User: The target is a LuxR C-terminal-related transcriptional regulator from Nannocystis pusilla.

Target sequence: MLTTRQREILVRVASGMAGKEIAGDLGIALKTVEFHKARISQQLGLRSRAAMTRYALEHGLAPLRKRD

Starting antibody Fv, with heavy (HC) and light (LC) chains each numbered sequentially: VH: EVKLVESGGGLVKPGGSLKLSCAASGFTISDYRMSWVRQSPEKRLEWVAEVLPFGSGTYYPDTVTGRFTISRDNAKNILYLEMSSLRSEDTAMYYCTRQPIVLLPGSNSEYWGQGTLVTVSA VL: DILLTQSPASLSASVGETVTITCRASENVSKFLAWYQQKQGKSPQLLVYNANKLAEGVPSRFSGSGSDTQFSLKINTLQPEDFGTYYCQHKLFYPLTFGGGTKLEIK

A model of the two together, with the target as the first chain:
């Protein structure tokens, strides 16, 4: 089960935010964001942004964004 | 018990503004995708706004973009819909919804309030 | 925007009958389709999510099926409380559009 911090980061990854944007939005260091992303990746077997985005979609965290 | 109660509807003239509230109880509003859905007098349903968990994004259809703003007050556990430049076609029952999240225990249910009526008429 | 076309628009049936309602999507929505029931004077209520999963508390006489562009809601052995209007909604891409509804009336 993902922690609250992990869900906060995953939702933002699925929304298309870069690590620096996530760090600024959450008020934490970029290194901390990258640590949590790596833990999510390892724990869930998600090897890409696309995989994390699909996971978020399938579990009700975020629909896909409208394409630019 | 999960409960959603909408308020703030009423009669308004075209070009006017209105702010709807949705008081939530039985859960923490920031953990969920929260949406507004409206139902026209012709019974057509239209999703009109959504805010993602943890304040991570807001989204709208083209029919209301630039005129409607979804927001929430996490301390009060209230979801808002600010509406401006209202038109007759915005006349509808406005529902607040909590979207399901499979990851959270007891969160696979979707909840709807009873709605608040907005009438836009000259 | 993804258009959802429901058929039929209305349907008359007797208690005890089995009915099927369909929803066709203009684009592939994978499994991300929901069904709602709305009784007169009430707000919509979720019946099915992710095409075939029953929401909590929904009787097993309801079932959803389909994927991609073709979806169905089946109601076995209609009960008096099942009459009302049914809507599909996709949840894949914003905007999260609804179908036009299917009104189920007592014969």
């Amino acid at each position: 089960m993902l922690t609250t911090r992990q869900r906060e980061i995953l939702v933002r990854v699925a929304s298309g935010m870069a690590g620096k944007e996530i760090a600024g939005d959450l008020g934490i260091a970029l290194k901390t964001v990258e640590f949590h992303k790596a833990r999510i990746s390892q724990q869930l077997g998600l090897r890409s942004r696309a995989a994390m985005t699909r996971y978020a979609l399938e579990h009700g965290l975020a629909p896909l964004r409208k394409r630019d | 018990e999960v409960k959603l109660v909408e308020s703030g509807g009423g009669l308004v003239k075209p070009g006017g503004s209105l702010k709807l509230s949705c008081a939530a109880s039985g859960f923490t509003i920031s953990d969920y995708r929260m949406s507004w859905v409206r139902q026209s007098p012709e019974k057509r349903l239209e999703w009109v706004a959504e805010v993602l968990p943890f304040g991570s994004g807001t989204y709208y259809p083209d029919t209301v973009t630039g005129r409607f703003t979804i927001s929430r007050d996490n301390a009060k556990n209230i979801l808002y819909l600010e509406m401006s430049s209202l038109r007759s076609e915005d006349t509808a029952m406005y529902y607040c919804t909590r979207q399901p999240i499979v990851l959270l225990p007891g969160s696979n249910s979707e909840y709807w309030g009873q709605g608040t009526l907005v009438t836009v008429s000259a | 925007d993804i258009l959802l076309t429901q058929s039929p628009a209305s349907l008359s049936a007797s208690v005890g009958e089995t009915v099927t309602i369909t929803c066709r999507a203009s684009e592939n929505v994978s499994k991300f389709l929901a069904w709602y029931q709305q009784k007169q004077g009430k707000s919509p209520q979720l019946l099915v999510y992710n095409a075939n999963k029953l929401a909590e508390g929904v009787p097993s006489r309801f079932s959803g099926s389909g994927s991609d562009t073709q979806f169905s809601l089946k109601i076995n052995t209609l009960q008096p409380e099942d009459f009302g209007t049914y809507y599909c909604q996709h949840k894949l891409f914003y905007p999260l559009t609804f179908g036009g509804g299917t009104k189920l009336e007592i014969k």

All structures and outcomes here are computed predictions, not measurements.

HC S56 rests against target R12, while LC S30 has no steady contact. Would HC S56A/LC S30W leave binding unaffected?

Reply: Yes, predicted binding is essentially unaffected, so the starting design remains the template. The alanine still meets target R12, suggesting the serine hydroxyl is dispensable, and the tryptophan only grazes target L57.

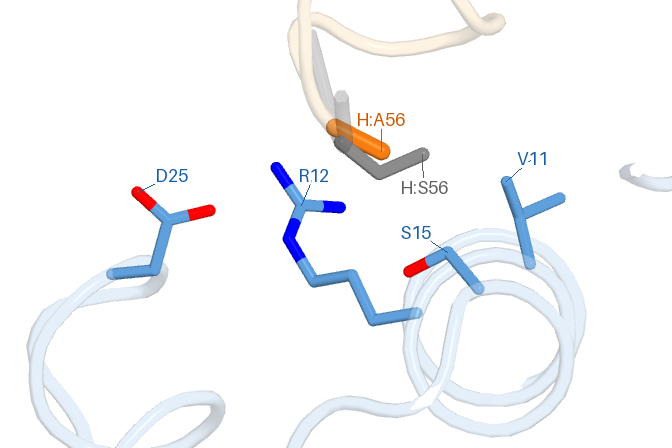
HC S56A near target R12 and S15, with the old side chain gray, the new one orange and target residues blue. Dashes in these pictures mark polar contacts in a single prediction; the text counts only contacts that most of the models share.

User: HC G55 brushes target R12 and D25, and LC F93 lies against target L64 and R65. Does HC G55S/LC F93M weaken or strengthen the association?

Reply: Neither, in the prediction, and the template stays. The serine brushes target R12, and the methionine keeps only target L64. Elsewhere, LC D1 gains a salt bridge to target K66 and LC N50 a hydrogen bond to target E58's backbone, perhaps offsetting the lost packing.

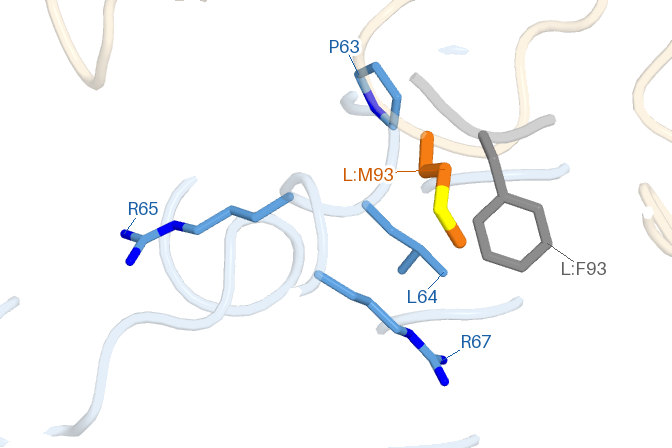
LC F93M near target L64 and R65.

User: HC G57 has no steady contact, and HC G55 only skims target R12 and D25. Does HC G55S/G57I tighten or loosen the modelled complex?

Reply: It tightens it greatly and becomes the template. The isoleucine packs against target R12 and S15, while the serine grazes target V11 and R12. Since HC G55S brought no gain in its earlier pairing, the likelier cause is the isoleucine covering this helix surface, though the two may cooperate.

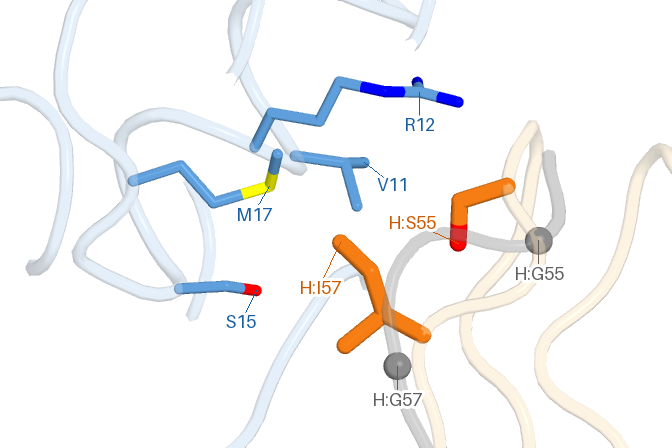
HC G55S/G57I near target V11, R12 and S15.

User: HC P53 now contacts target L61, and HC S55 grazes target V11 and R12. I need a binder at least as good as the template. Does HC P53G/S55R clear that bar?

Reply: No, its predicted binding falls far short, and no reliable pose emerges. Glycine may slacken the loop, or arginine may be repelled by target R12.

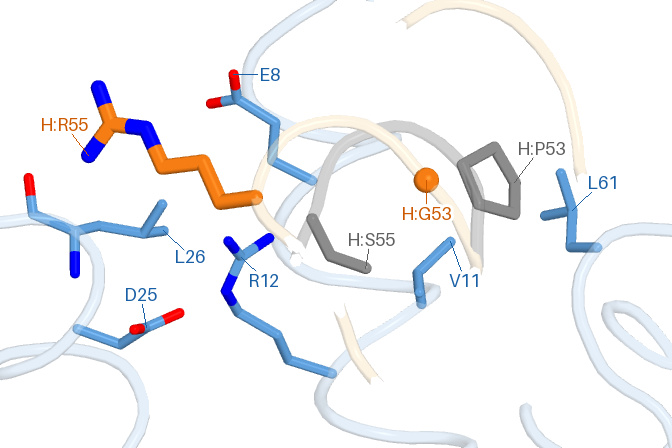
HC P53G/S55R overlaid on the template's pose, near target V11, R12 and L61.

User: HC I101 sits against target L61, and LC K91 lightly touches target L57 and P63. Does HC I101D/LC K91Y reduce binding?

Reply: Yes, predicted binding drops sharply. The aspartate holds no contact, the tyrosine just reaches target L64, and HC R33's hydrogen bond moves from target G60 to A62. A charge probably suits this nonpolar patch poorly, though the bulky tyrosine could also shift the fit.

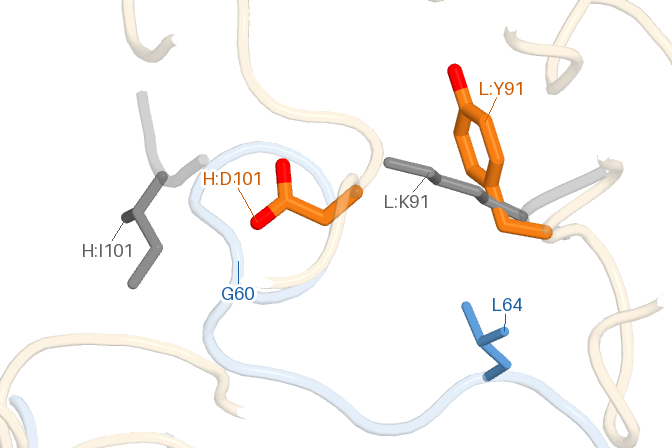
HC I101D/LC K91Y near target G60 and L64, with the template overlaid on the new pose.

User: LC L92 contacts target L57 and L64, and LC F93 spans target L64, R65 and K66. Tell me what LC L92F/F93M does to affinity.

Reply: It raises predicted affinity, and both mutations join the template. LC F92 keeps the leucine's partners, including a backbone hydrogen bond with target L64, while the methionine contacts target L64 and K66. The larger ring may fit the two target leucines more snugly, but neither mutation is tested alone.

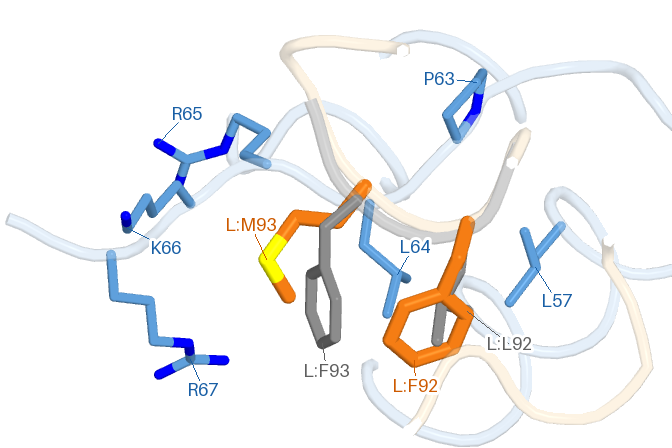
LC L92F/F93M near target L57, L64 and K66.

User: HC E50 grazes target P63, and LC L96 packs against it. Is it true that HC E50K/LC L96F would leave binding unaffected?

Reply: No, predicted binding would drop steeply. With no dependable pose, charge reversal and crowding around target P63 are only possible explanations.

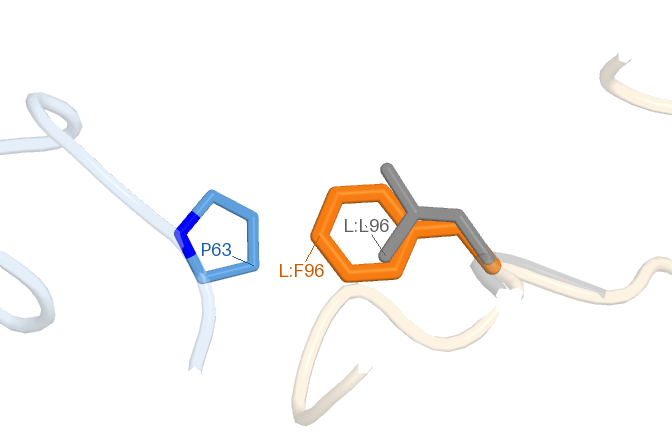
LC L96F overlaid on the template's pose, beside target P63.

User: HC F54 lies against target R7, E8 and L61, and its backbone hydrogen-bonds to target R12. LC K91 skims target L57 and P63. Does HC F54K/LC K91T weaken or strengthen the association?

Reply: It greatly weakens the predicted association, leaving the binder's placement uncertain. Trading an aromatic ring for a positive charge near target R7 is a plausible cause, though the threonine may contribute.

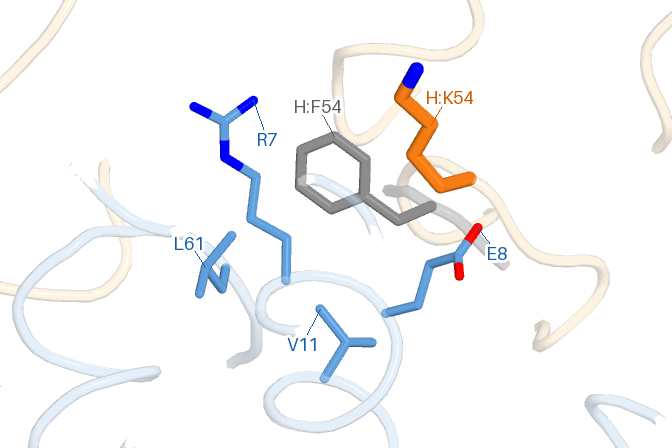
HC F54K overlaid on the template's pose, near target R7, E8 and L61.

User: Neither HC Y32 nor LC S30 steadily touches the target. Does HC Y32F/LC S30Q tighten or loosen the complex?

Reply: Neither; modelled binding is about the same, and the template stays. The phenylalanine makes no steady contact, while the glutamine hydrogen-bonds to target R54. That bond may gain little over bonding with water, and HC F54 also loses its contact with target L61.

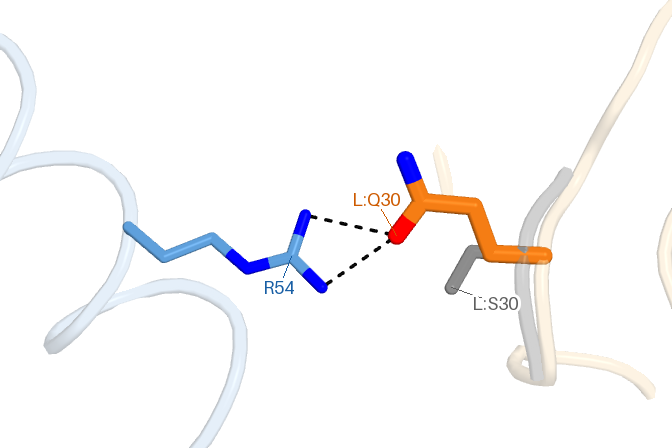
LC S30Q beside target R54.

User: HC R33 hydrogen-bonds to target G60's backbone and rests on target P63, while LC F92 contacts target L57 and L64. Does HC R33E/LC F92I at least match the template?

Reply: No, it is predicted to fall far short, with no trustworthy pose. Glutamate cannot donate arginine's hydrogen bond, and the branched isoleucine may fit less well than the ring.

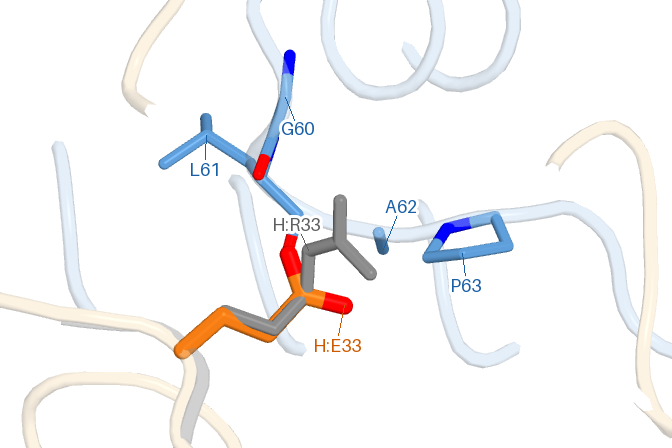
HC R33E overlaid on the template's pose, near target G60 and P63.

User: HC L103 nestles against target Y55, H59 and L61, while HC R33 holds target G60 and P63. Does HC R33N/L103Q reduce binding?

Reply: Yes, it severely reduces predicted binding, and no clear pose forms. Asparagine may be too short to reach the target backbone, and glutamine too polar for leucine's site.

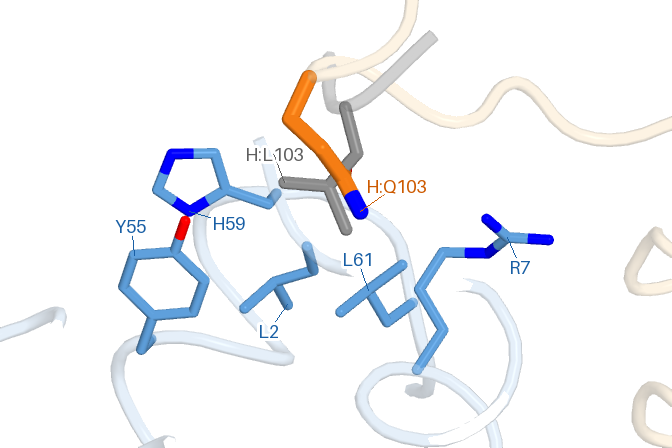
HC L103Q near target Y55, H59 and L61.

User: HC L104 only brushes target R7, whereas HC R33 engages target G60 and P63. What does HC R33L/L104W do to affinity?

Reply: It lowers predicted affinity greatly, again without a reliable pose. Acidic, polar and nonpolar replacements for HC R33 all fare badly, suggesting its long, hydrogen-bonding side chain matters, although each comes with another mutation.

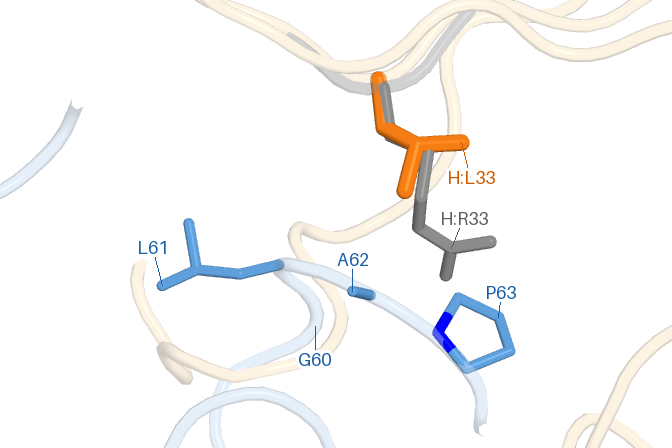
HC R33L overlaid on the template's pose, near target G60 and P63.

User: HC F54 covers target R7, E8 and L61, and LC F32 covers target L57 and E58. Would HC F54G/LC F32P leave binding unaffected?

Reply: No, expected binding would fall a long way. The glycine keeps the backbone hydrogen bond to target R12 but none of the packing, and the proline has no steady contact. Losing two aromatic surfaces probably explains the drop.

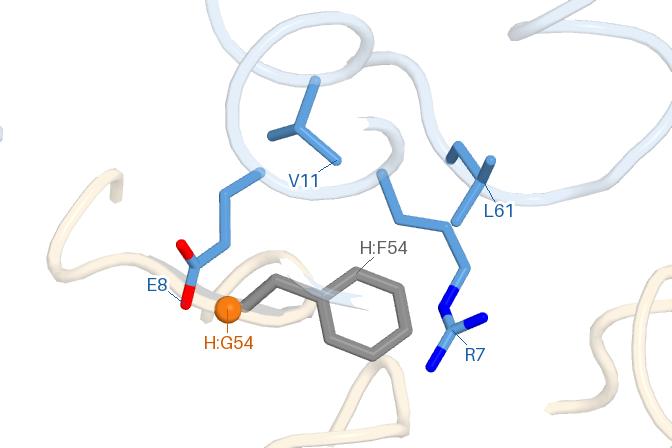
HC F54G near target R7, E8 and L61.

User: HC I57 presses on target R12 and S15, while HC S107 has no lasting contact. Does HC I57L/S107N weaken or strengthen the association?

Reply: It weakens it greatly in the prediction. The leucine merely skims target V11, R12 and S15, and the asparagine finds no steady partner. Isoleucine's shape may suit this helix better, though an indirect effect of the asparagine remains possible.

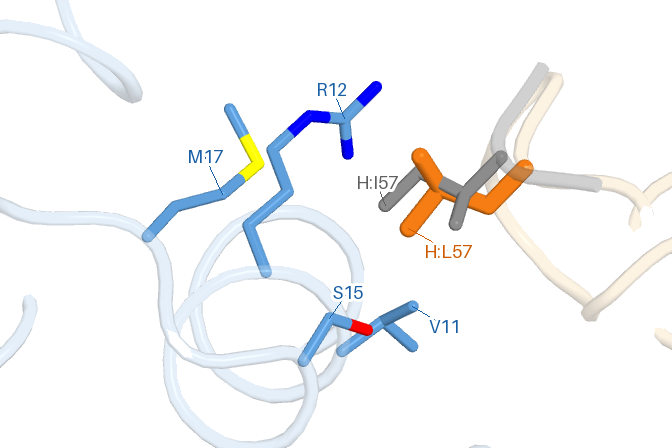
HC I57L near target V11, R12 and S15.

User: HC I101 now grazes target H59, G60 and L61. LC Y94 rests on target P63 and shares a backbone hydrogen bond with target L64. Does HC I101H/LC Y94L tighten or loosen the modelled complex?

Reply: It loosens it substantially. The leucine keeps the tyrosine's contacts, but the histidine holds none. HC V102 loses its backbone bond with target H59, and LC L96 leaves target P63, so the cost may come from displaced neighbours.

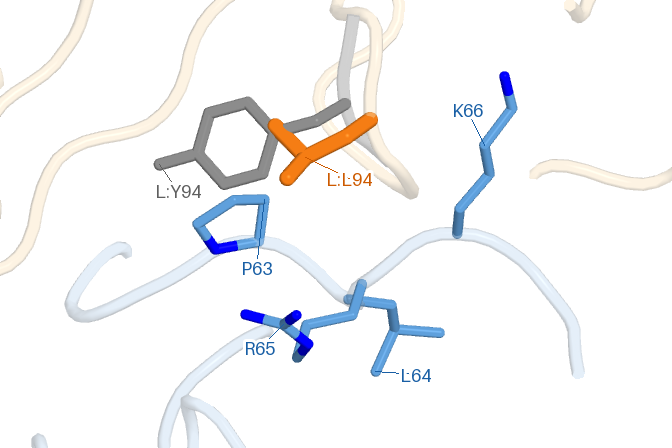
LC Y94L near target P63 and L64.

User: HC P53 contacts target L61, and HC L103 contacts target Y55, H59 and L61. Is HC P53Q/L103F at least as good as the template?

Reply: No, predicted binding is far weaker. The glutamine meets target V11 and L61, and the phenylalanine trades target Y55 for L2 and R7. Meanwhile, HC F54 loses target L61, HC I57 loses target R12, and LC K31 loses its salt bridge to target E58. The larger side chains may push the interface out of alignment.

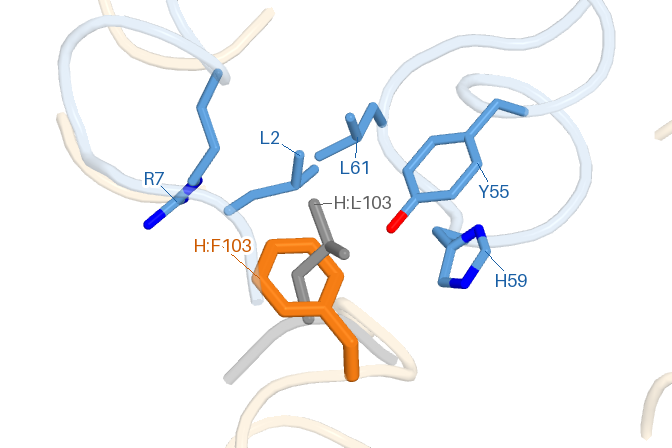
HC L103F near target L2, R7, Y55, H59 and L61.

User: Which design is best overall, and what does this target want from a binder?

Reply: The best carries HC G55S/G57I and LC L92F/F93M, and is predicted to bind far better than the start, in a confidently modelled pose: VH: EVKLVESGGGLVKPGGSLKLSCAASGFTISDYRMSWVRQSPEKRLEWVAEVLPFSSITYYPDTVTGRFTISRDNAKNILYLEMSSLRSEDTAMYYCTRQPIVLLPGSNSEYWGQGTLVTVSA VL: DILLTQSPASLSASVGETVTITCRASENVSKFLAWYQQKQGKSPQLLVYNANKLAEGVPSRFSGSGSDTQFSLKINTLQPEDFGTYYCQHKFMYPLTFGGGTKLEIK

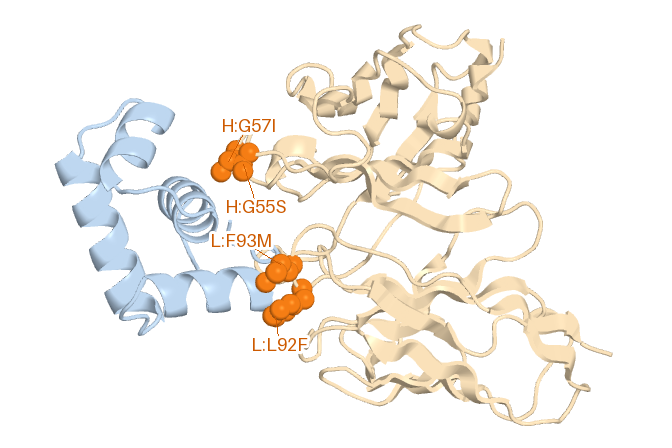
The final complex, with the target pale blue, the binder pale orange and the mutated side chains as orange spheres.

The predictions favor closely fitted nonpolar side chains along the target's helices: isoleucine at HC 57 against target R12 and S15, leucine at HC 103 against target Y55 and H59, and aromatic rings at HC 54 by target R7 and E8 and at LC 32 and 92 by target L57.

Along target H59 to L64, they favor hydrogen bonds to the backbone, made by the arginine at HC 33 and the backbones of HC V102, LC F92 and LC Y94. HC 32, HC 56 and LC 30 appear tolerant of the substitutions tried.

They disfavor replacing HC R33, removing those rings, putting polar residues at HC 101 or 103, and adding bulk at HC 103 or LC 96. Because every variant pairs two mutations, these preferences for single positions remain inferences.